The binder in this study covers a largely helical surface on a toxin from the Sulfolobaceae, a family of archaea. Leucine, isoleucine and tyrosine side chains lie among charged and polar ones there, beside a short loop with exposed backbone. The binder is a nanobody of 113 residues, and its three variable loops, CDR1, CDR2 and CDR3, reach this surface along with part of its framework.

Target sequence: MILDSSAIASFFFRDNFTDKVIKIIEGSDEDFLTLDLAFAEVSNVAWKRIVIFNDDYNITLEQLKNALDFIEKLCKIVYVKDITMEAINLAVQEKLPFYDSAFLYLAIKEGTKLLTTDLKLFNKLNDKLKNYVIVPE

Starting nanobody: QVQLQESGGGLVQAGGSLRLSCAASGNSISNDIVGWYRQAPGKEREFVAAIFWDGRTYYADSVKGRFTISRDNAKNTVYLQMNSLKPEDTAVYYCASNAPRYWGQGTQVTVSS

Folding the sequences together gives this model.
Amino acid sequence: MILDSSAIASFFFRDNFTDKVIKIIEGSDEDFLTLDLAFAEVSNVAWKRIVIFNDDYNITLEQLKNALDFIEKLCKIVYVKDITMEAINLAVQEKLPFYDSAFLYLAIKEGTKLLTTDLKLFNKLNDKLKNYVIVPE
Amino acid sequence: QVQLQESGGGLVQAGGSLRLSCAASGNSISNDIVGWYRQAPGKEREFVAAIFWDGRTYYADSVKGRFTISRDNAKNTVYLQMNSLKPEDTAVYYCASNAPRYWGQGTQVTVSS
């Protein structure tokens, strides 16, 4: 199972998807994979929560520490540099942001599904690509 | 429902060629992403190549320039042409449609020195 940054962030920082994301992650027997990009993206979520939404500094940094530990210790990390050319080709052809296409290409390459909370991304996908994506319901 | 059957595997000397076929039944795969994966003994399954519904192709770095994936929608079949084979290409080769949903049973490829 590929975890995108939105799913990891939902698990650790709490949002409307958190309870469903927890059920999917904790109920899975699959190995978890993600991109090294996830370290930067979950850190940006913590920044946004503190600076934009005025969330508590100490609580948010503890959640970030837990998210970073999860990525490092419980996920197989794939490096964006190893899939850049395939990901950019997918992004251009499907008219998707590069970051989303990198996670989506990783799901195709690994023969598995991408877990995301990004409903806007999911709704934009070609119906054939939706077969590679799980959204919390 | 889609059922996939691989064929064309066998024993070949290094530098040789093989053509694998992935024949689909039950439903058309012309609108699907179809991929080839391989698994050597004691190793994890790895990606080889994929072909999209519009003919776009993606390859693992280890096979670029040697392998070609193609499709014949009239025969509901996807092919893997494997050239310049190396002992490292020895594996069971699987085709998949809408992975992880539909997988074939695999075909053995053995490349001797």
């Amino acid at each position: 199972m590929i975890l995108d940054s939105s799913a990891i962030a939902s698990f650790f920082f709490r949002d409307n998807f958190t309870d469903k994301v927890i059920k999917i992650i904790e109920g899975s027997d699959e190995d978890f994979l993600t991109l090294d990009l996830a370290f930067a993206e979950v850190s940006n979520v913590a920044w946004k929560r503190i600076v934009i939404f005025n969330d508590d500094y100490n609580i948010t940094l503890e959640q970030l520490k837990n998210a970073l530990d999860f990525i490092e210790k419980l996920c197989k990390i794939v490096y964006v540099k190893d899939i850049t050319m395939e990901a950019i080709n997918l992004a251009v052809q499907e008219k998707l942001p590069f970051y989303d296409s990198a996670f989506l290409y990783l799901a195709i390459k690994e023969g598995t599904k991408l877990l995301t909370t990004d409903l806007k991304l999911f709704n934009k996908l070609n119906d054939k690509l939706k077969n590679y994506v799980i959204v919390p319901e | 429902q889609v059922q996939l059957q691989e064929s064309g595997g066998g024993l070949v000397q290094a530098g040789g060629s093989l053509r694998l076929s992935c024949a689909a039944s039950g439903n058309s795969i012309s609108n699907d992403i179809v991929g080839w994966y391989r698994q050597a003994p004691g190793k994890e399954r790895e990606f080889v190549a994929a072909i999209f519904w519009d003919g776009r192709t993606y390859y693992a770095d280890s096979v670029k320039g040697r392998f070609t994936i193609s499709r014949d929608n009239a025969k509901n079949t996807v092919y893997l042409q494997m050239n310049s084979l190396k002992p490292e290409d020895t594996a069971v080769y699987y085709c998949a449609s809408n992975a992880p949903r539909y997988w074939g049973q695999g075909t053995q490829v053995t490349v001797s020195s």

Residues are numbered sequentially along each chain, with no antibody numbering scheme. Every structure and binding effect here is computed rather than measured, and may be mistaken.

At the start, CDR1 meets the target's Ile108, Lys128 and Tyr132. CDR2 stretches from the target's Glu86–Glu94 helix to its Asn126, Lys128 and Leu129, while CDR3 lies along the target's Gly111–Lys113. Each variant is built on the best design so far and compared with it, and all mutations are in the nanobody.

What does Pro100→Asn do in CDR3?

Prediction: The variant binds far worse. Pro100 rests against the target's Gly111, Thr112 and Lys113, and with asparagine there is no reliable model of the complex. Proline offers a nonpolar ring and restrains the loop, so a flexible, polar replacement may give up both packing and shape. The starting design stays.

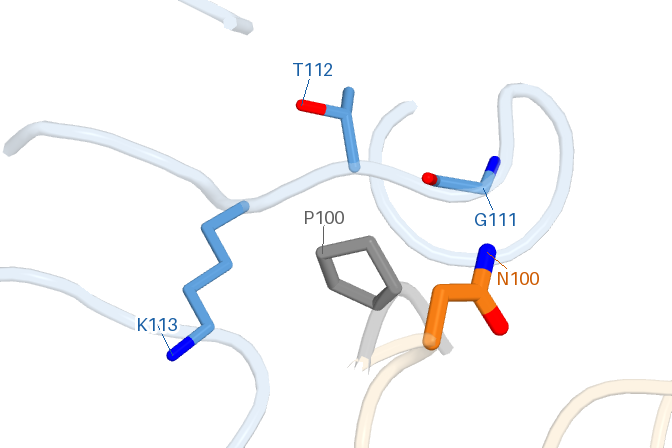
Pro100→Asn, with the old side chain in gray, the new one in orange and the target's Gly111, Thr112 and Lys113 in blue. Only one of the repeated predictions is pictured each time, with dashes for its possible hydrogen bonds; the discussion ignores those that don't recur across predictions.

How does Arg56→Pro in CDR2 fare?

Prediction: It scores above the starting design. Arg56 lies against the target's Gln93 and forms a salt bridge with its Glu94; proline keeps the first contact and loses the second. Nearby, the binder's Tyr58 gains packing on the target's Leu90 and switches a hydrogen bond from Asn89 to Gln93, while the binder's Trp103 picks up the target's Gly111. A stiffer loop that seats Tyr58 better could be worth more than the salt bridge. Pro56 is carried forward.

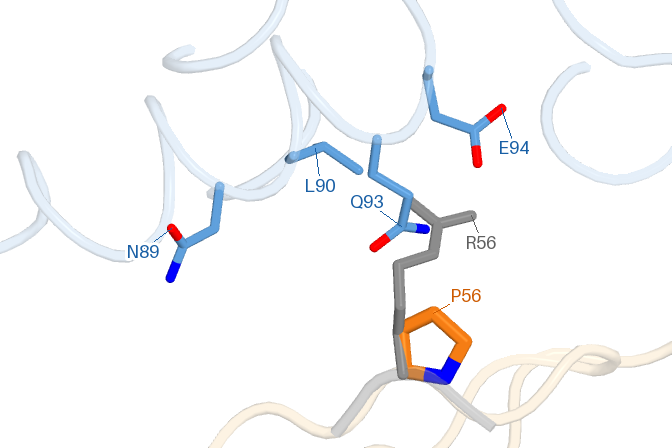
Arg56→Pro, shown with the target's Asn89, Leu90, Gln93 and Glu94.

What happens with Tyr58→Gln, also in CDR2?

Prediction: This mutation is computed to be strongly unfavorable. Tyr58 packs against the target's Glu86, Asn89, Leu90 and Tyr105, and hydrogen-bonds to Gln93 and the backbone of Leu90. The glutamine variant cannot be placed on the target with confidence. Glutamine can make hydrogen bonds too, but it probably cannot replace the broad, flat face of the ring.

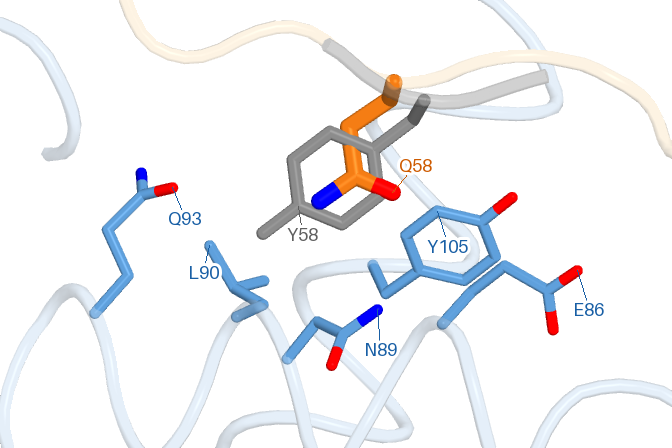
Tyr58→Gln beside the target's Glu86, Asn89, Leu90, Gln93 and Tyr105.

What is the effect of Asn98→Tyr in CDR3?

Prediction: The variant falls far below the best design so far. Asn98 touches the target's Asn131, and the tyrosine version finds no dependable binding position. The larger ring may crowd the interface or reshape the loop, though that modest original contact does not explain so large a drop.

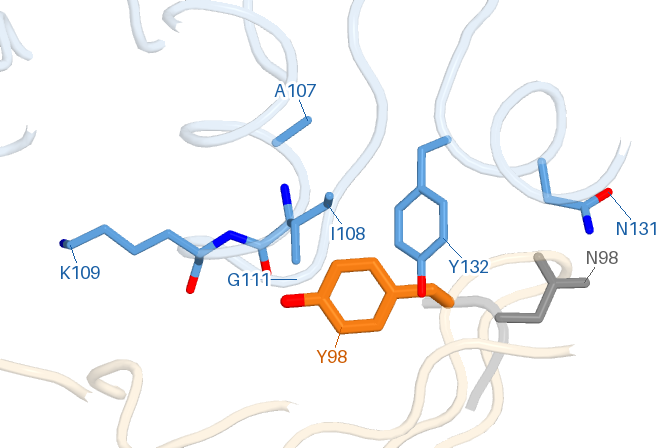
Asn98→Tyr laid onto the earlier design's pose, with the target's Ile108, Gly111, Asn131 and Tyr132 among the residues drawn.

And Ala99→Phe, one position along?

Prediction: This variant is expected to bind far better. Ala99 contacts the target's Gly111 and makes a backbone hydrogen bond to its Tyr132. Phenylalanine gives up that bond but spreads across the target's Ile108, Gly111, Thr112 and Tyr132. The likely gain is the burial of nonpolar surface that a methyl group is too small to cover. This becomes the best design so far, with Pro56 and Phe99.

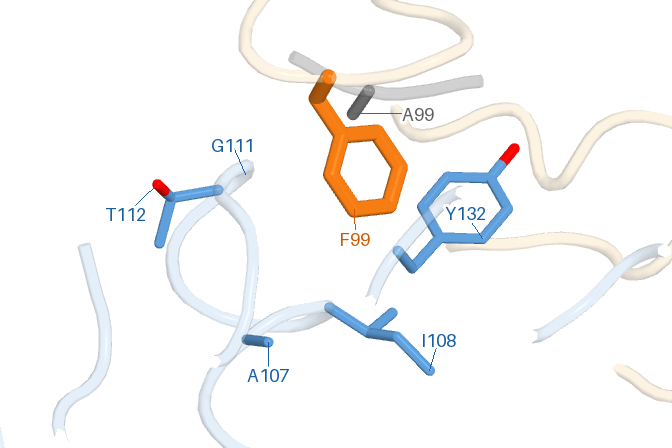
Ala99→Phe with the target's Ala107, Ile108, Gly111, Thr112 and Tyr132.

What comes of combining Asp32→Glu in CDR1 with Phe99→Gly and Pro100→Trp in CDR3?

Prediction: The combination is computed to be favorable. Trp100 now covers the same target residues that Phe99 did, namely Ile108, Gly111, Thr112 and Tyr132, and adds a hydrogen bond to the backbone of Thr112. Before, Pro100 reached Thr112 and Lys113. Gly99 restores the backbone hydrogen bond to the target's Tyr132, and the longer Glu32 also hydrogen-bonds to that tyrosine, which Asp32 only grazed. The binder's Asn31 loses a hydrogen bond to the target's Lys128.

It appears that the patch can take its aromatic ring from either CDR3 position, and that this arrangement allows packing and hydrogen bonding together. No single mutation can be given the credit, and all three are carried forward with Pro56.

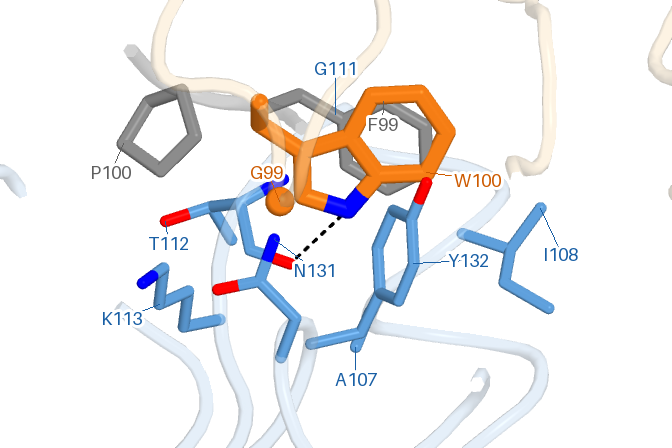
Pro100→Trp and Phe99→Gly, with target residues including Ile108, Gly111, Thr112 and Tyr132.

How does this design respond to Tyr58→Ala?

Prediction: Binding is much worse, and no trustworthy complex emerges. Alanine has neither the ring that lies against the target's Glu86, Asn89, Leu90 and Tyr105 nor a group for side-chain hydrogen bonding. The remodelled CDR3 apparently cannot make up for that loss in CDR2.

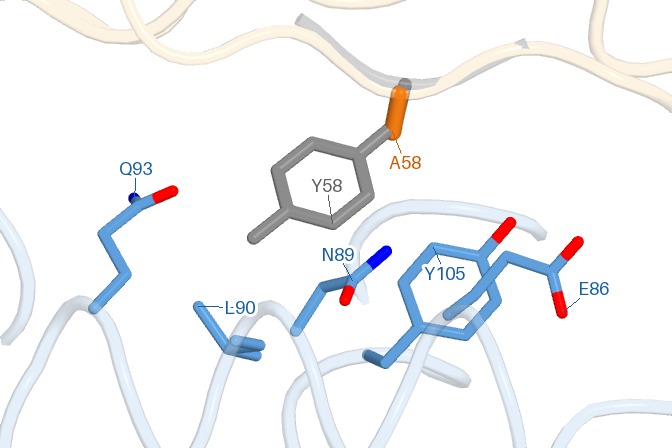
Tyr58→Ala near the target's Glu86, Asn89, Leu90, Gln93 and Tyr105.

What about Tyr58→Arg?

Prediction: Arginine scores far below tyrosine. In principle it could pair with the target's Glu86, but the variant has no settled position in place of the tyrosine's packing and hydrogen bonds. Together with glutamine and alanine, this suggests that the site depends on the shape of tyrosine, for which length and charge are poor substitutes.

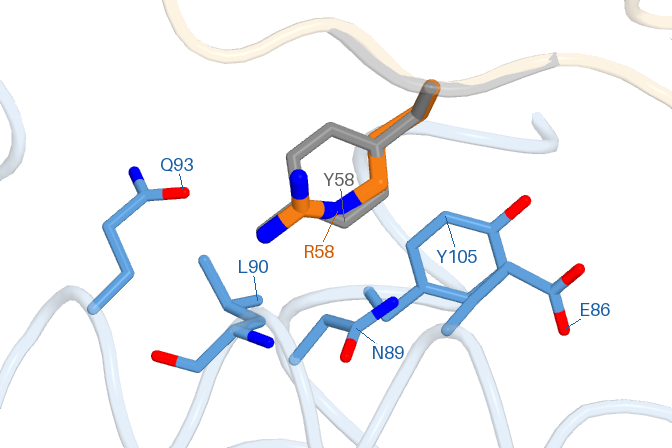
Tyr58→Arg laid onto the earlier design's pose, with the target's Glu86, Asn89, Leu90, Gln93 and Tyr105.

How do Tyr58→Phe, Asn98→Ser and Gly99→Arg work together?

Prediction: The trio is strongly unfavorable in the calculation, and its placement on the target is uncertain. Phenylalanine retains the ring at 58 but lacks the hydroxyl for hydrogen bonding. Asn98 only brushes the target's Asn131 and Tyr132, whereas arginine puts a long, charged side chain where Gly99 bonds to Tyr132. Any of these could matter, so the variant does not show that the hydroxyl alone is essential.

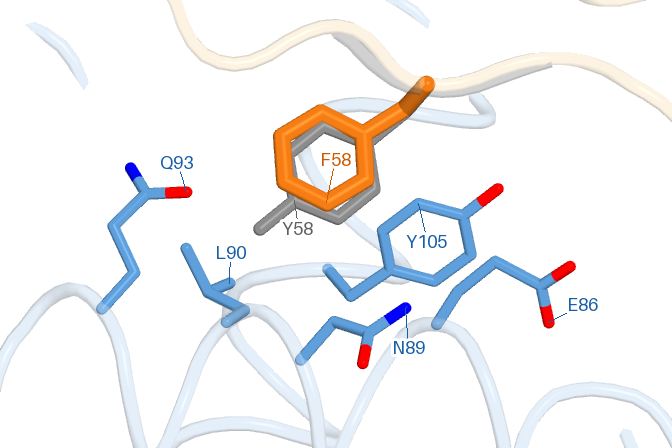
Tyr58→Phe laid onto the earlier design's pose, with the target's Glu86, Asn89, Leu90, Gln93 and Tyr105.

Where do Glu32→Tyr, Phe52→Tyr and Gly99→Ala leave the design?

Prediction: They leave it far below the best design so far, without a convincing bound structure. Glu32 and Gly99 both hydrogen-bond to the target's Tyr132, and Phe52 in CDR2 sits against the target's Leu90, Gln93 and Ile108. Each mutation adds bulk, and the new hydroxyl at 52 might be hard to satisfy in largely nonpolar surroundings. Their effects cannot be separated.

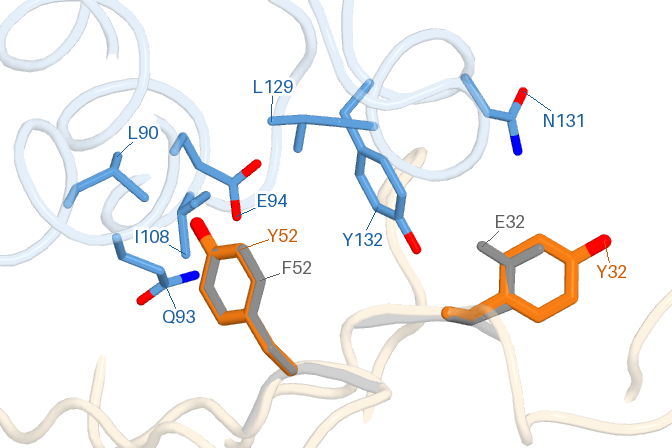
Phe52→Tyr and Glu32→Tyr laid onto the earlier design's pose, with target residues including Leu90, Gln93, Ile108 and Tyr132.

What does Trp53→Ser change in CDR2?

Prediction: The nanobody is modelled to bind much worse. Trp53 lies across the target's Asn126, Lys128 and Leu129, and with serine the complex is no longer well defined. A broad ring system suits a leucine and the hydrocarbon stem of a lysine, and serine is presumably too small and polar to cover them.

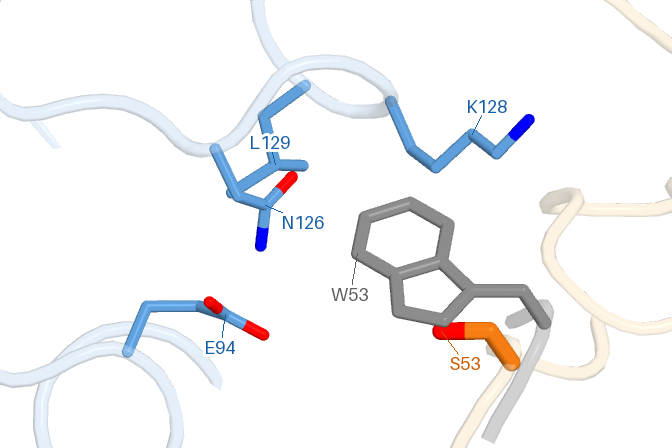
Trp53→Ser with the target's Glu94, Asn126, Lys128 and Leu129.

How does the neighboring mutation Phe52→Thr turn out?

Prediction: It is computed to be highly unfavorable. Phenylalanine reaches the target's Leu90, Gln93 and Ile108, while threonine holds no consistent contact. The binder's Tyr58 also loses its packing on the target's Asn89 and its hydrogen bonds to Leu90 and Gln93. The binder's Asp54 comes close to the like-charged target Glu94, and a regained hydrogen bond from Asn31 to the target's Lys128 does not compensate. Phe52 seems to position the rest of CDR2 as well as making contacts of its own.

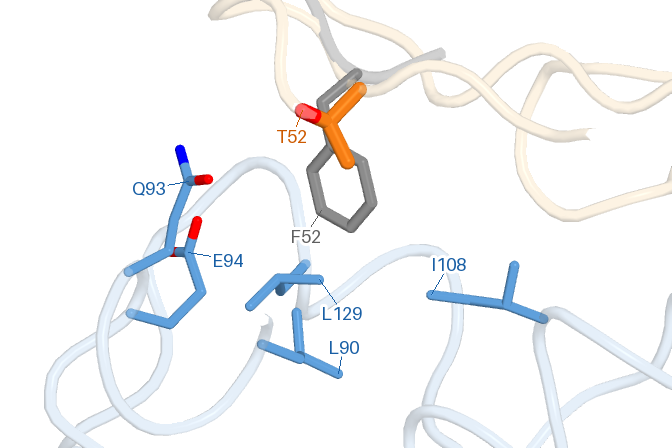
Phe52→Thr with the target's Leu90, Gln93, Glu94, Ile108 and Leu129.

What follows from Ile33→Leu, Ala50→Val and Tyr58→His?

Prediction: This variant scores far below the best design so far. In CDR1, Leu33 still touches the target's Tyr132 but loses isoleucine's backbone hydrogen bond to it and its packing on the target's Ile108. In CDR2, Val50 packs against Ile108, which alanine hardly reached. His58 keeps the target's Asn89 and Leu90 and the bond to Gln93, but drops Glu86, Tyr105 and the bond to the Leu90 backbone. Phe52 also slips off the target's Gln93. The losses, spread over two loops, plausibly outweigh what valine adds.

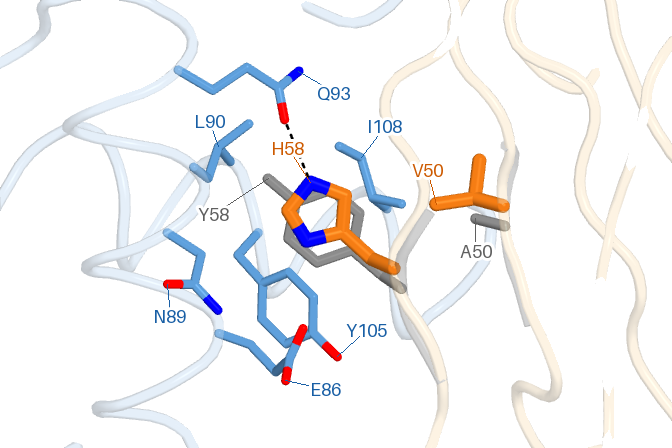
Tyr58→His and Ala50→Val, with target residues including Asn89, Leu90, Gln93, Tyr105 and Ile108.

How do Phe52→Leu, Tyr59→Asp and Gly99→Pro fare as a set?

Prediction: The set is expected to bind far worse, and yields no reliable arrangement of the two proteins. Leucine is smaller than the ring that spans the target's Leu90, Gln93 and Ile108. Tyr59 in CDR2 only skims the target's Glu86, which could repel an aspartate. Proline restricts the backbone and removes its NH where Gly99 bonds to the target's Tyr132. Each is a possible cause.

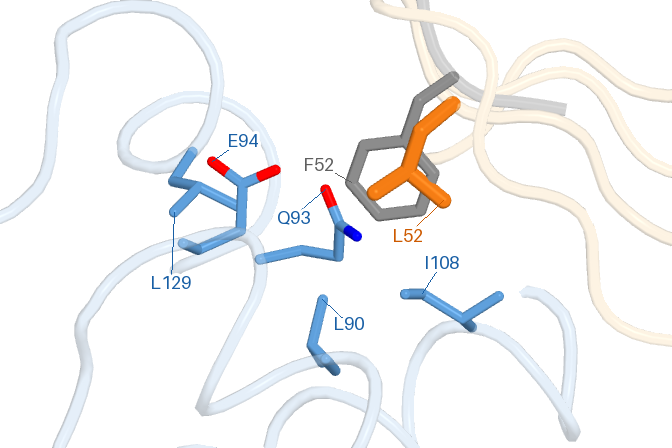
Phe52→Leu with the target's Leu90, Gln93, Glu94, Ile108 and Leu129.

What is the result of Trp53→Tyr?

Prediction: Tyrosine scores below tryptophan. It keeps the target's Asn126 and Lys128 and gains packing and a hydrogen bond with Glu94, but no longer reaches Leu129. The binder's Glu32 trades its bond to the target's Tyr132 for packing and a salt bridge with Lys128. Meanwhile Asn31 loses the target's Lys128, and Phe52 loses the target's Gln93. The drop is milder than with serine, which suggests that a ring helps and that new polar contacts do not repay the fuller coverage of tryptophan.

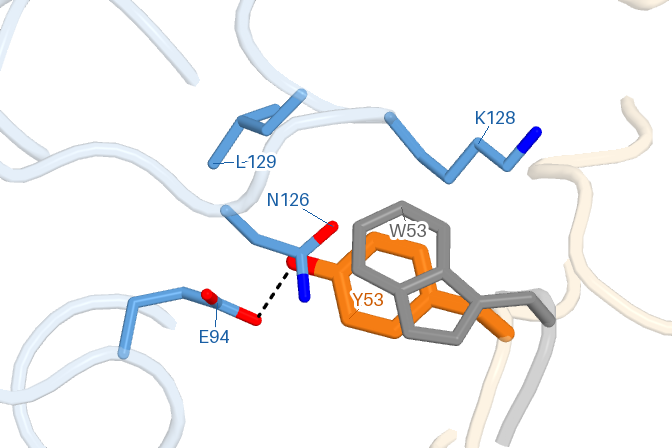
Trp53→Tyr with the target's Glu94, Asn126, Lys128 and Leu129.

What happens when Ile33→Met joins Ser97→Asp and Gly99→Ala?

Prediction: The outcome is strongly unfavorable, with no clear binding position. All three original residues lie by the target's Tyr132: Ile33 packs against it and Ile108, Ile33 and Gly99 bond to it through their backbones, and Ser97 in CDR3 touches it lightly. A flexible methionine, a new charge and an extra methyl group may disturb that fit, but the blame cannot be assigned.

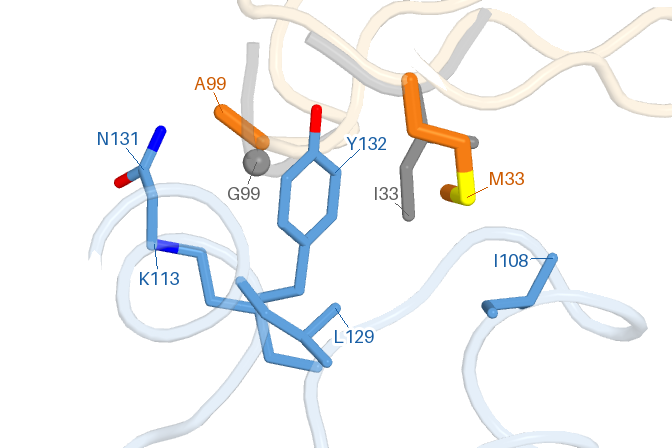
Ile33→Met and Gly99→Ala laid onto the earlier design's pose, with target residues including Ile108, Asn131 and Tyr132.

What do Asn31→Asp, Ala50→Phe and Tyr58→Ser do together?

Prediction: They are computed to make binding far worse. Asp31 in CDR1 keeps asparagine's contact with the target's Lys128 and adds a salt bridge. Phe50 packs on the target's Tyr105 and Ile108, going well beyond alanine. Ser58, however, loses the tyrosine's hydrogen bonds and only grazes the target's Glu86 and Tyr105, while Phe52 loses the target's Gln93. Given the single mutations at 58, the missing tyrosine is the likeliest cause, and the separate value of Asp31 and Phe50 remains unknown.

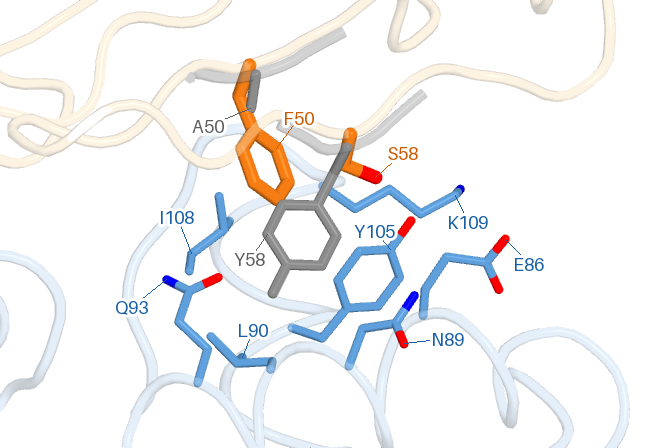
Tyr58→Ser and Ala50→Phe, with target residues including Glu86, Leu90, Tyr105 and Ile108.

The best design overall carries Asp32→Glu, Arg56→Pro, Ala99→Gly and Pro100→Trp. It is predicted to bind far better than the starting nanobody, with a confidently modelled interface.

Final nanobody: QVQLQESGGGLVQAGGSLRLSCAASGNSISNEIVGWYRQAPGKEREFVAAIFWDGPTYYADSVKGRFTISRDNAKNTVYLQMNSLKPEDTAVYYCASNGWRYWGQGTQVTVSS

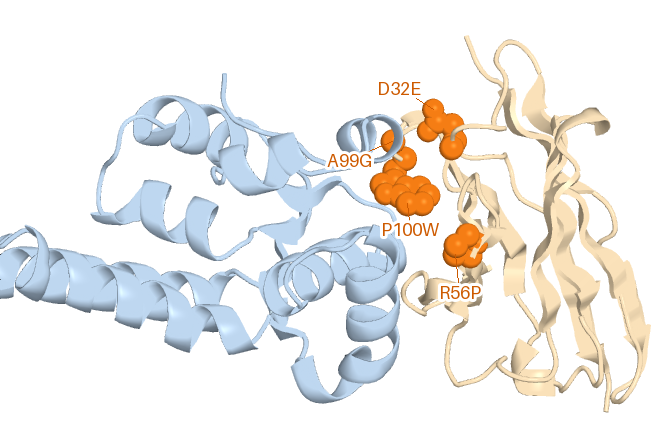
The final complex, with the target in pale blue, the binder in pale orange and the side chains that differ from the start as orange spheres.

For this target, the predictions favor aromatic side chains fitted to distinct patches. In CDR2, that means Tyr58 against the target's Glu86, Asn89, Leu90, Gln93 and Tyr105, Phe52 over its Leu90, Gln93 and Ile108, and Trp53 across its Asn126, Lys128 and Leu129. Proline is preferred to arginine at binder position 56, even at the cost of a salt bridge.

In CDR3, the predictions favor a large ring over the target's Ile108, Gly111, Thr112 and Tyr132. The best arrangement found uses Trp100, with Gly99, Glu32 and Ile33 hydrogen-bonding to the target's Tyr132. In the framework, the binder's Tyr37 and Arg45 bond to the target's backbone, and its Glu44 and Lys64 pair with the target's Lys76 and Glu86, though none of these is tested by mutation.

The changes to avoid, by these predictions, are replacing Tyr58, shrinking the rings at binder positions 52 and 53, and introducing tyrosine at 98 or asparagine at 100. An added salt bridge is not enough to rescue any variant here that also gives up aromatic packing in CDR2.